# Designing a nanobody against a Myxococcota sulfurylase

The target is a sulfurylase from Myxococcota, or possibly one domain of it.

Target sequence: MTASDADPYDLPPRVLAEVYDHARAEYPNECCGYLIGDGDDVEVVRCTNRQDELHATDPETFPRTARTAYQIAGRELLALVRSFDSDRPATIIYHSHPDVGAYFSEEDTRAALAAGYPVAYLVVDVRADRVAGAVLFVREGNRYVERRRFGPPPSA

Starting nanobody, numbered sequentially along the chain: QVQLQESGGGLVQAGESLRLSCAASGGTVSRYSMGWFRQAPGKEREFVASIIWSSGSTYAMDFVKGRFTISRDNSKNTLYLQMNSLKPEDTAVYYCAANPVAIIPIFPDDFEYWGQGTQVTVSS

Predicted starting complex, target first:
């Protein structure tokens, strides 16, 4: 990649490290949040995964728990949506997949298409003892396809 | 800035029906989700039903399924709650709410705009 062809999804290492820290902190639950800004100004916004509240409210309609799904809701969701018309819009929503790898499931695709947000999705592959990496997915038509891969964090 | 005004509340006998209306003004609701909540005296505000305006997709709590139907009229910018087979435990102030996000919301803090409420009283 050259400066004239700069990839807007070339995340700074500090940003990726913070997302990875969040994923480790929430294991064995999915973490979630979003990235605002661009270039060297990218900032991570951590969100609370409210999926267990959704599940507890109606487990028949919402059978998944925070171990296998995520839900950004309430004031955090409003802030995310309002950002799209702001000077520092969200461009990436992230979540983690505990113990199952960084893929974009049919459920992820269905939710992303229904929401229609102008964002890419970063999925973090988190395991009990490490982060194995992440994959960024972008919308092409009615599907989300891999755009970028990121390796595990450097050894501490 | 959307403004919401409920109407249609009142006193009814158990087993009767009532239709609540919520008129939205001050903007279009086409990008919104809307819903109904209720609050009985001394209790927390309780989610009843919601609708994604654009798609018409609805969600309602089990305690009202089969009895209450949420709907909307695009031409009138109005949300409805048809309440059939009313029971005394349905007595509450009913609130209309709106959220500028097209997902199925169920939490009170998902909703940015609220009406002032309309009283429904079901006599035993």
């Amino acid at each position: 990649m050259t400066a004239s062809d700069a990839d807007p999804y070339d995340l700074p290492p500090r940003v990726l490290a913070e997302v990875y820290d969040h994923a480790r902190a929430e294991y064995p639950n999915e973490c979630c949040g979003y990235l605002i800004g661009d270039g060297d100004d990218v900032e991570v916004v951590r969100c609370t995964n409210r999926q267990d509240e959704l599940h507890a409210t109606d487990p028949e309609t919402f059978p998944r728990t925070a171990r296998t799904a995520y839900q950004i809701a309430g004031r955090e969701l409003l802030a995310l949506v309002r950002s799209f018309d702001s000077d520092r819009p969200a461009t990436i929503i992230y979540h983690s997949h505990p113990d199952v790898g960084a893929y974009f499931s049919e459920e992820d695709t269905r939710a992303a298409l229904a929401a229609g947000y102008p964002v890419a999705y970063l999925v973090v592959d988190v395991r009990a003892d490490r982060v194995a990496g992440a994959v960024l997915f972008v919308r092409e038509g009615n599907r989300y396809v891999e755009r970028r891969r990121f390796g595990p964090p450097p050894s501490a | 800035q959307v403004q919401l005004q409920e109407s249609g509340g009142g006193l009814v006998q158990a087993g009767e029906s009532l239709r609540l209306s919520c008129a939205a003004s001050g903007g279009t609701v086409s990008r919104y989700s809307m819903g109904w909540f209720r609050q009985a005296p001394g209790k927390e505000r309780e989610f009843v039903a919601s609708i994604i305006w654009s798609s018409g997709s609805t969600y309602a709590m089990d305690f009202v399924k089969g009895r209450f139907t949420i709907s909307r009229d695009n031409s009138k910018n109005t949300l409805y709650l048809q309440m059939n087979s009313l029971k005394p435990e349905d007595t509450a102030v009913y609130y209309c709410a709106a959220n500028p996000v097209a997902i199925i919301p169920i939490f009170p803090d998902d909703f940015e705009y609220w009406g002032q409420g309309t009283q429904v009283t079901v006599s035993s």

Every structure and binding outcome here is a computed prediction, with no experiment behind it.

## 1. N99Y

The binder's N99, in CDR3, only grazes the target's L78. In which direction does N99Y shift affinity?

Result: Upward; predicted affinity rises, and this design becomes the baseline.

Tyrosine lies against the target's G74 and hydrogen-bonds to its backbone, which may explain the gain. Nearby, the binder's V101 gains contact with target L78, and binder D110 replaces D109 in resting against G74.

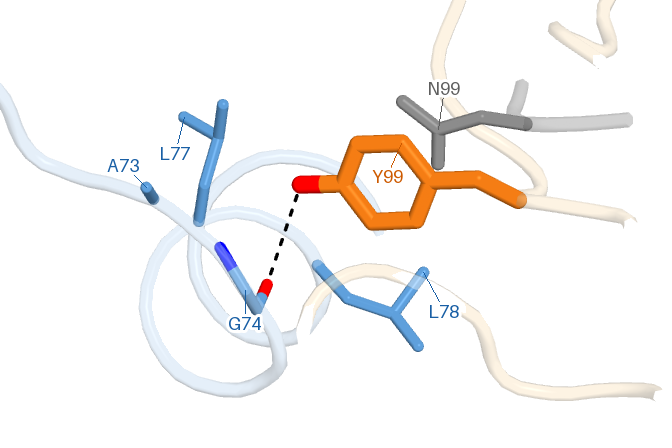
N99Y near the target's A73, G74, L77 and L78, with the old side chain in gray, the new one in orange and target residues in blue. Each close-up shows one of several predicted models, with close polar atoms joined by dashes; the text counts only contacts that most of the models share.

## 2. E112D

In CDR3, E112 touches the target's L78 and forms a salt bridge with its R82. How does E112D alter the interaction?

Result: The predicted interaction is diminished.

The model finds no reliable placement for this binder. Aspartate keeps the charge but is one carbon shorter, so it may reach the arginine less comfortably.

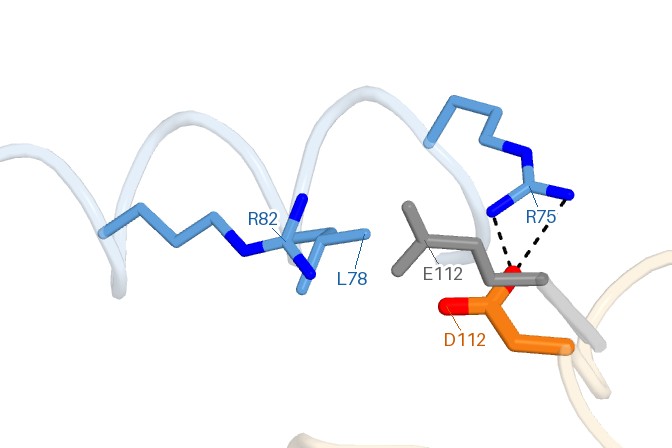
E112D with the target's R75, L78 and R82.

## 3. D109W

The binder's D109, also in CDR3, makes a salt bridge with R50 in a target loop. Will D109W let the binder engage more strongly?

Result: No, less strongly, according to the prediction.

No trustworthy pose emerges. Tryptophan cannot form the salt bridge and needs far more room, and either could be responsible.

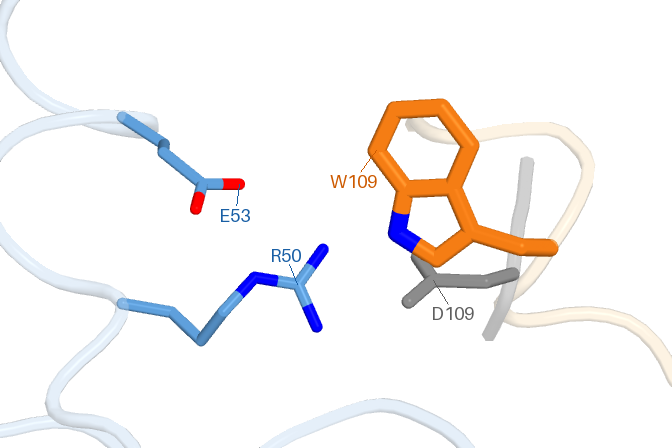
D109W beside the target's R50 and E53.

## 4. Y59S

Y59, in CDR2, lies against the target's loop residues D58, T61 and F62 and hydrogen-bonds to D58. How would you characterise the impact of Y59S on the bound state?

Result: The modelled bound state is greatly destabilised.

The binder's position becomes uncertain. Serine retains a hydroxyl, but it probably lacks both the reach and the broad surface that the ring supplies.

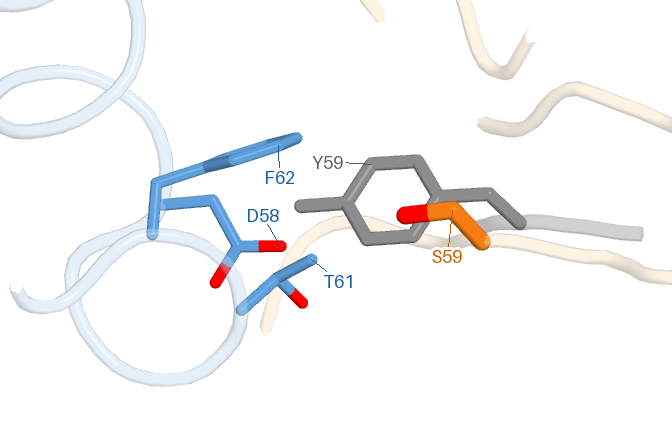
Position 59 in Y59S, near the target's D58, T61 and F62.

## 5. F107Y

The ring of F107, in CDR3, nestles among the target's R50, E53, L54 and A73. Which way does F107Y move affinity?

Result: Downward; predicted affinity drops.

The complex cannot be modelled with confidence. The only addition is a hydroxyl, which suggests that this site has no room for it, or no partner to repay the cost of burying it.

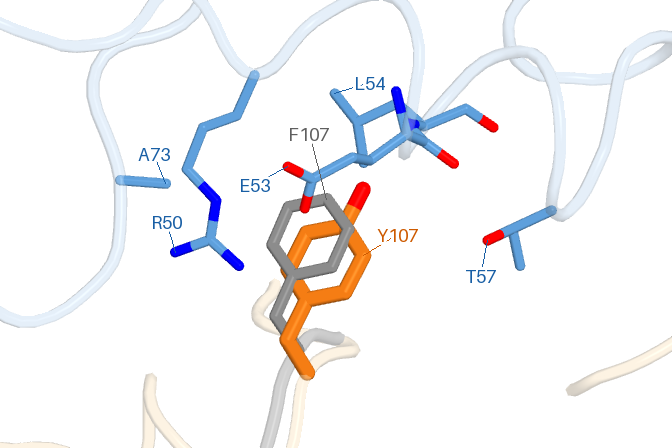
F107Y among the target's R50, E53, L54, T57 and A73.

## 6. D110Y

In CDR3, D110 rests against the target's G74 and hydrogen-bonds to its backbone. What does D110Y do to the interaction?

Result: The computed interaction is diminished.

There is no dependable pose to inspect. Glycine leaves its backbone accessible to a short polar group, and a large ring probably cannot reproduce that close approach.

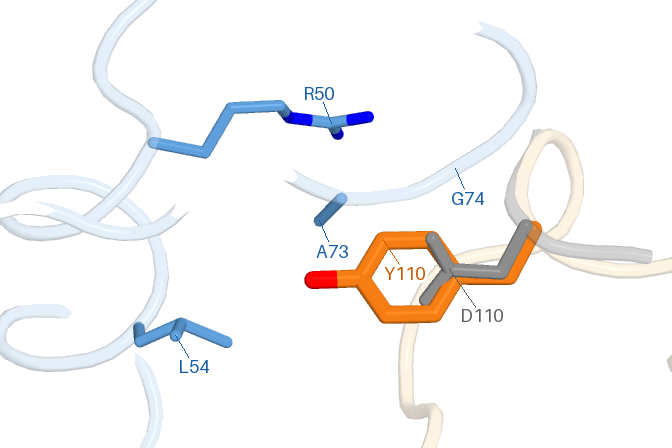
D110Y with the target's R50, L54, A73 and G74.

## 7. Y59M

The baseline still has Y59, with its hydrogen bond to target D58 and its ring against D58, T61 and F62. Will Y59M give a stronger hold?

Result: No, the predicted hold is weaker.

Its placement is unreliable, though the setback is smaller than with serine. Methionine may supply some nonpolar bulk, but it has neither a flat ring nor a hydroxyl.

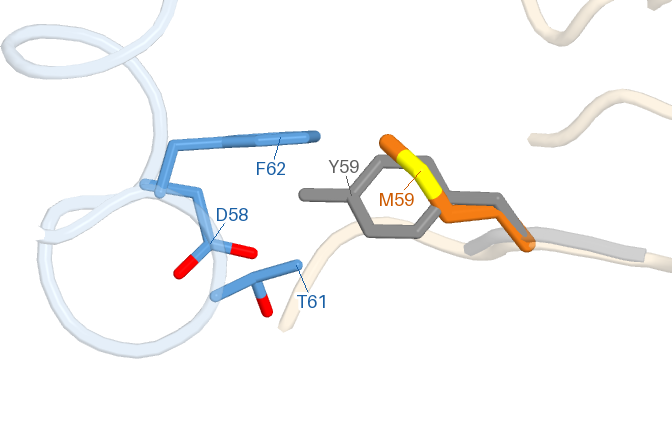
Y59M overlaid on the baseline's pose, with the target's D58, T61 and F62.

## 8. I106R

The binder's I106, in CDR3, contacts the target's helical residues L54 and T57. How does I106R affect the bound state?

Result: The bound state is predicted to be destabilised.

Arginine keeps L54 and reaches the target's F62, but gives up T57. A long, charged side chain probably suits this largely nonpolar patch less well than compact isoleucine.

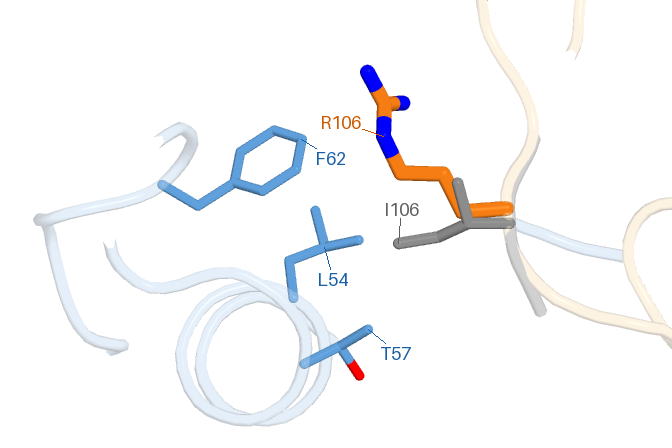
I106R near the target's L54, T57 and F62.

## 9. V101S

V101, in CDR3, sits against L77, L78 and V81 on a target helix. In which direction does V101S shift affinity?

Result: Sharply downward; predicted affinity falls a long way.

The model no longer settles on a convincing pose. These target residues form a greasy patch, and a small polar serine would likely cover it poorly.

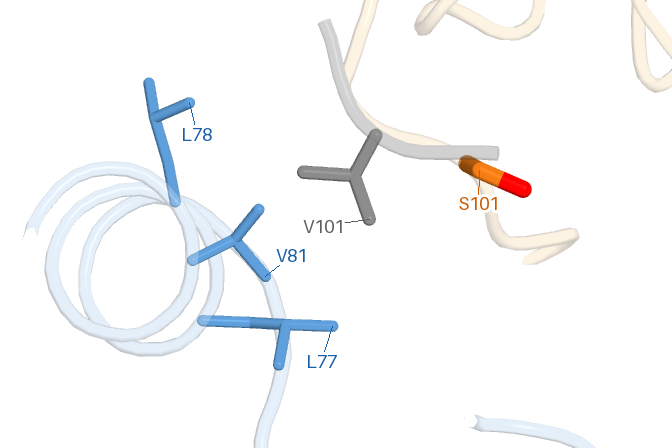
V101S overlaid on the baseline's pose, beside the target's L77, L78 and V81.

## 10. Y99S

The binder's Y99, carried forward from the first design, touches target G74 and hydrogen-bonds to its backbone. How does Y99S alter the interaction?

Result: The predicted interaction is greatly enhanced, and this design becomes the baseline.

Serine drops both G74 contacts and merely brushes target L78. The binder's P100 gains target V81 and its D109 regains G74, while its V101 loses L78 and V81 and its I103 loses L77.

These contacts do not explain so large a gain. Nor does size alone, since both a larger and a smaller residue outperform the original asparagine. Serine may let CDR3 settle into a more favorable shape.

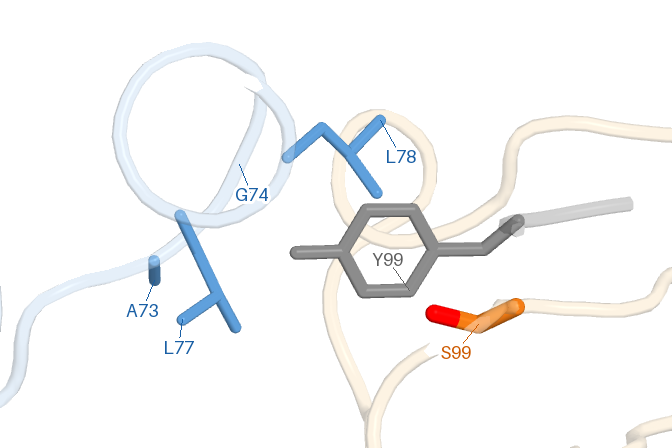
Y99S with the target's A73, G74, L77 and L78.

## 11. Y59T

In the S99 baseline, the binder's Y59 still spans target D58, T61 and F62, with its hydrogen bond to D58. Will Y59T make the binder engage more strongly?

Result: No, the model has it engaging less strongly.

Threonine retains only F62. The binder's framework compensates in part: M61 touches target D58, D62 makes a backbone hydrogen bond to that residue, and K65 hydrogen-bonds to target T61. Binder P100 loses target V81. The added contacts apparently cannot replace the tyrosine.

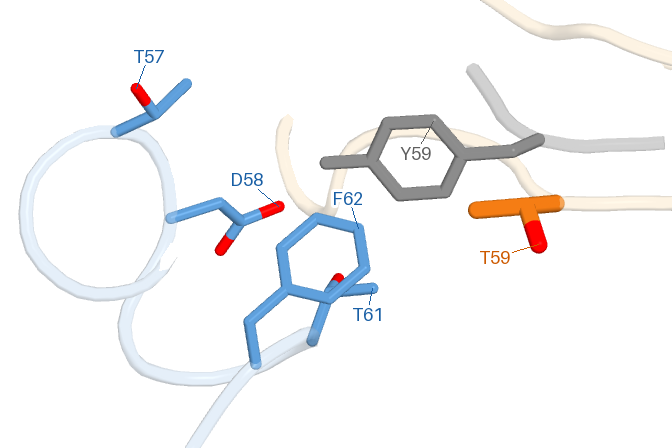
Y59T near the target's T57, D58, T61 and F62.

## 12. E112D

The binder's E112 still touches target L78 and pairs with R82. With S99 in place, what is the impact of E112D on the bound state?

Result: The modelled bound state is destabilised.

This time aspartate visibly keeps both interactions, and binder I103 regains target L77. The contacts alone do not account for the decline, though the shorter side chain may make the same salt bridge with poorer geometry.

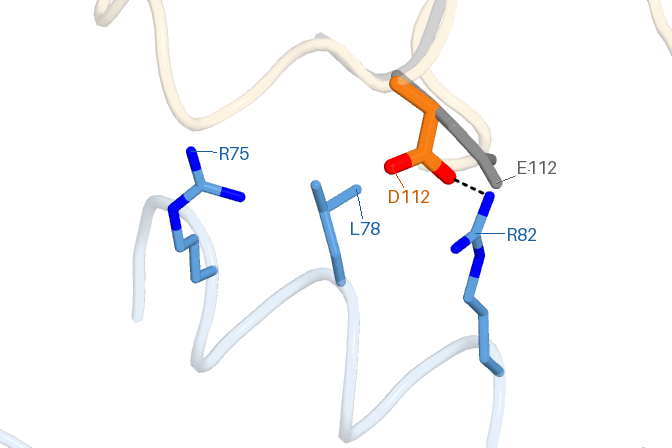
Position 112 in E112D, beside the target's R75, L78 and R82.

## 13. D110Y

The binder's D110 now meets the target only through its hydrogen bond to the G74 backbone. Which way does D110Y shift affinity in this setting?

Result: Steeply downward; predicted affinity drops a great deal.

Again no reliable pose appears. Tyrosine fares poorly in both baselines, supporting the idea that this spot needs a compact hydrogen-bonding partner.

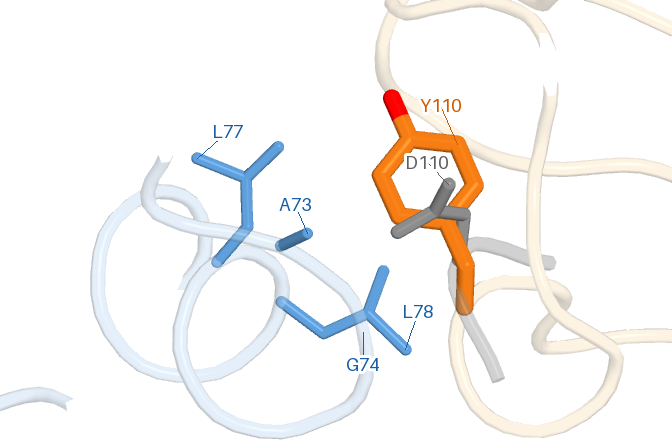
D110Y near the target's A73, G74, L77 and L78.

## 14. D109W

The binder's D109 now rests against target G74 as well as forming its salt bridge with R50. How does D109W change the interaction here?

Result: The computed interaction is greatly diminished.

The binder cannot be placed with any certainty. A small acid seems well matched to the space by R50 and G74, although this mutation cannot separate lost charge from added bulk.

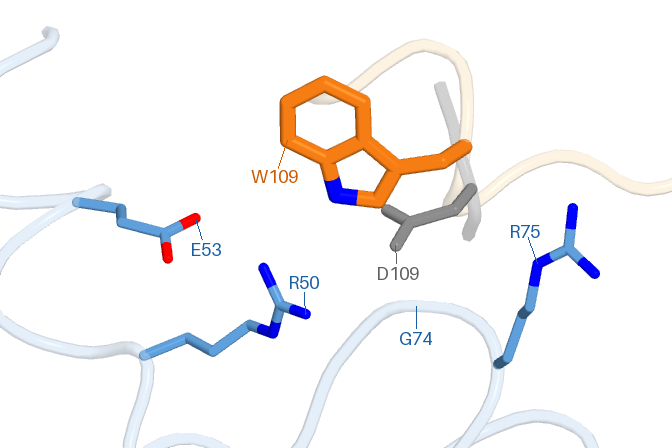
D109W with the target's R50, E53, G74 and R75.

## 15. F111W

F111, in CDR3, makes only glancing contact with the target's L78. Will F111W let the binder engage more strongly?

Result: No, predicted engagement is weaker.

Tryptophan makes no lasting contact with the target, although binder I103 picks up target L77. The interface offers little explanation; the larger ring may disturb how CDR3 folds against the rest of the nanobody.

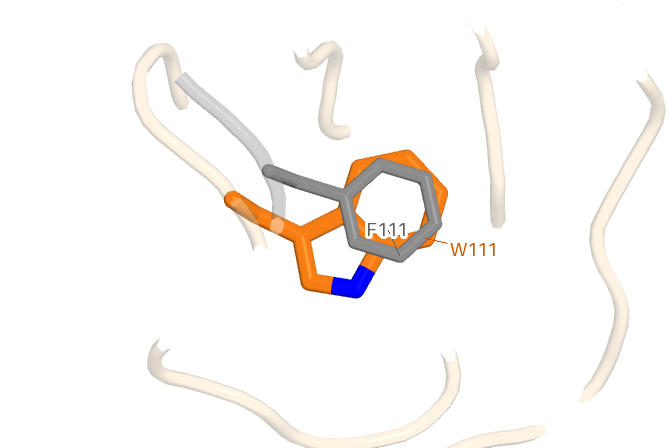
The binder's F111W, with no target residue close enough to be drawn.

## 16. Y59F

The binder's Y59 offers a ring to target D58, T61 and F62, and a hydrogen bond to D58. How would you characterise the effect of Y59F on the bound state?

Result: The predicted bound state is destabilised.

Phenylalanine preserves all the ring contacts but loses the hydrogen bond, and binder P100 loses target V81. Since only the hydroxyl is removed, its bond to D58 probably contributes in its own right.

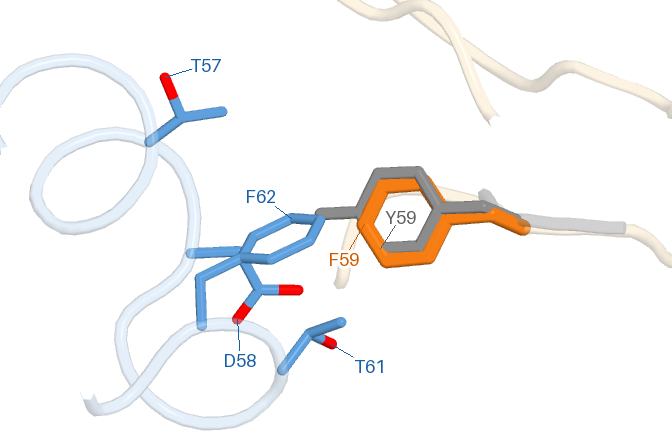
Y59F beside the target's T57, D58, T61 and F62.

## 17. V29L

V29, in CDR1, has no persistent contact with the target. In which direction does V29L shift affinity?

Result: Upward; affinity is expected to rise, and this design becomes the baseline.

Leucine makes no steady contact either, and binder P100 loses target V81, so the contacts do not explain the gain. The longer side chain may fill space within the nanobody and support its loops.

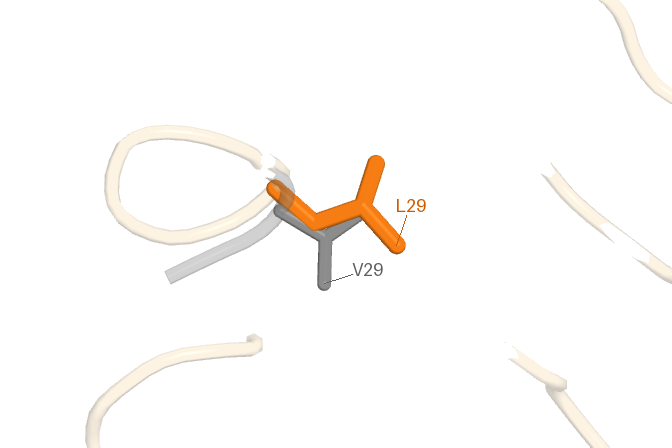
The binder's V29L, with no target residue near enough to be shown.

## 18. I106T

In this baseline, the binder's I106 only skims target L54 and T57. How does I106T alter the interaction?

Result: The predicted interaction is greatly diminished.

Threonine keeps just a faint touch on L54, a small change for so large a decline. Together with the arginine design, this suggests that a nonpolar side chain matters here, perhaps partly for the shape of CDR3.

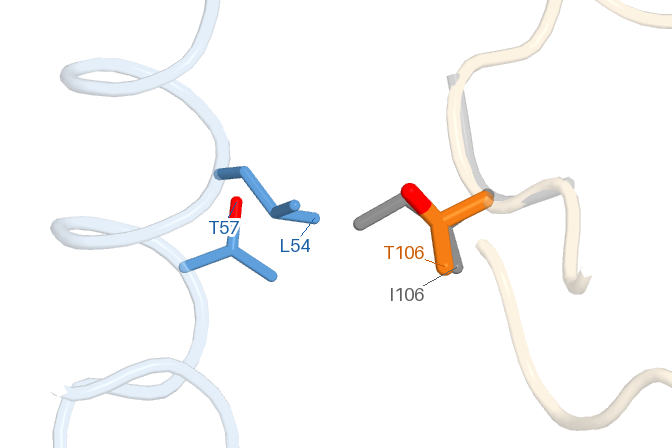
I106T with the target's L54 and T57.

## What this target wants from a binder

The best design is the one from step 17, which differs from the start by V29L and N99S. Its interface is modelled with confidence, and its predicted binding is far better than the starting nanobody's.

Final sequence: QVQLQESGGGLVQAGESLRLSCAASGGTLSRYSMGWFRQAPGKEREFVASIIWSSGSTYAMDFVKGRFTISRDNSKNTLYLQMNSLKPEDTAVYYCAASPVAIIPIFPDDFEYWGQGTQVTVSS

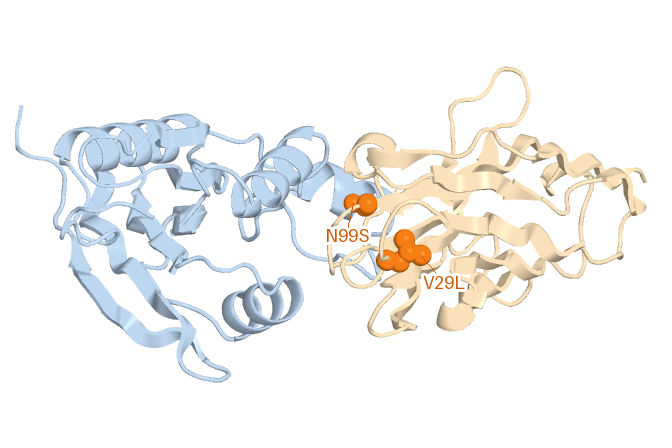
The final complex, with the target in pale blue, the binder in pale orange and the side chains that differ from the start as orange spheres.

The predictions favor two aromatic anchors on the binder. Y59 offers both ring and hydroxyl to the target's D58, T61 and F62 loop, and serine, methionine, threonine and phenylalanine all fall short. F107 sits among target R50, E53, L54 and A73, where phenylalanine is preferred to tyrosine.

They also favor three acids in CDR3: D109 pairs with target R50, D110 bonds to the G74 backbone, and E112 pairs with R82, where glutamate does better than aspartate.

Nonpolar side chains are preferred at binder position 101, against target L77, and at 106, near L54. In the final model, binder P100 also touches target L78, I103 touches A115 and M61 touches T57, while binder R31 forms a salt bridge with target D85 and Y113 hydrogen-bonds to R82. None of these last positions is tested by mutation, and neither is binder D62, whose negative charge remains close to target D58.

The predictions argue against large rings at 109 and 110, a larger ring at 111, and polar replacements at 101 and 106. They favor serine at 99 and leucine at 29, although both have little or no contact with the target. This suggests keeping the anchors intact and seeking gains in the residues that may hold the loops in position.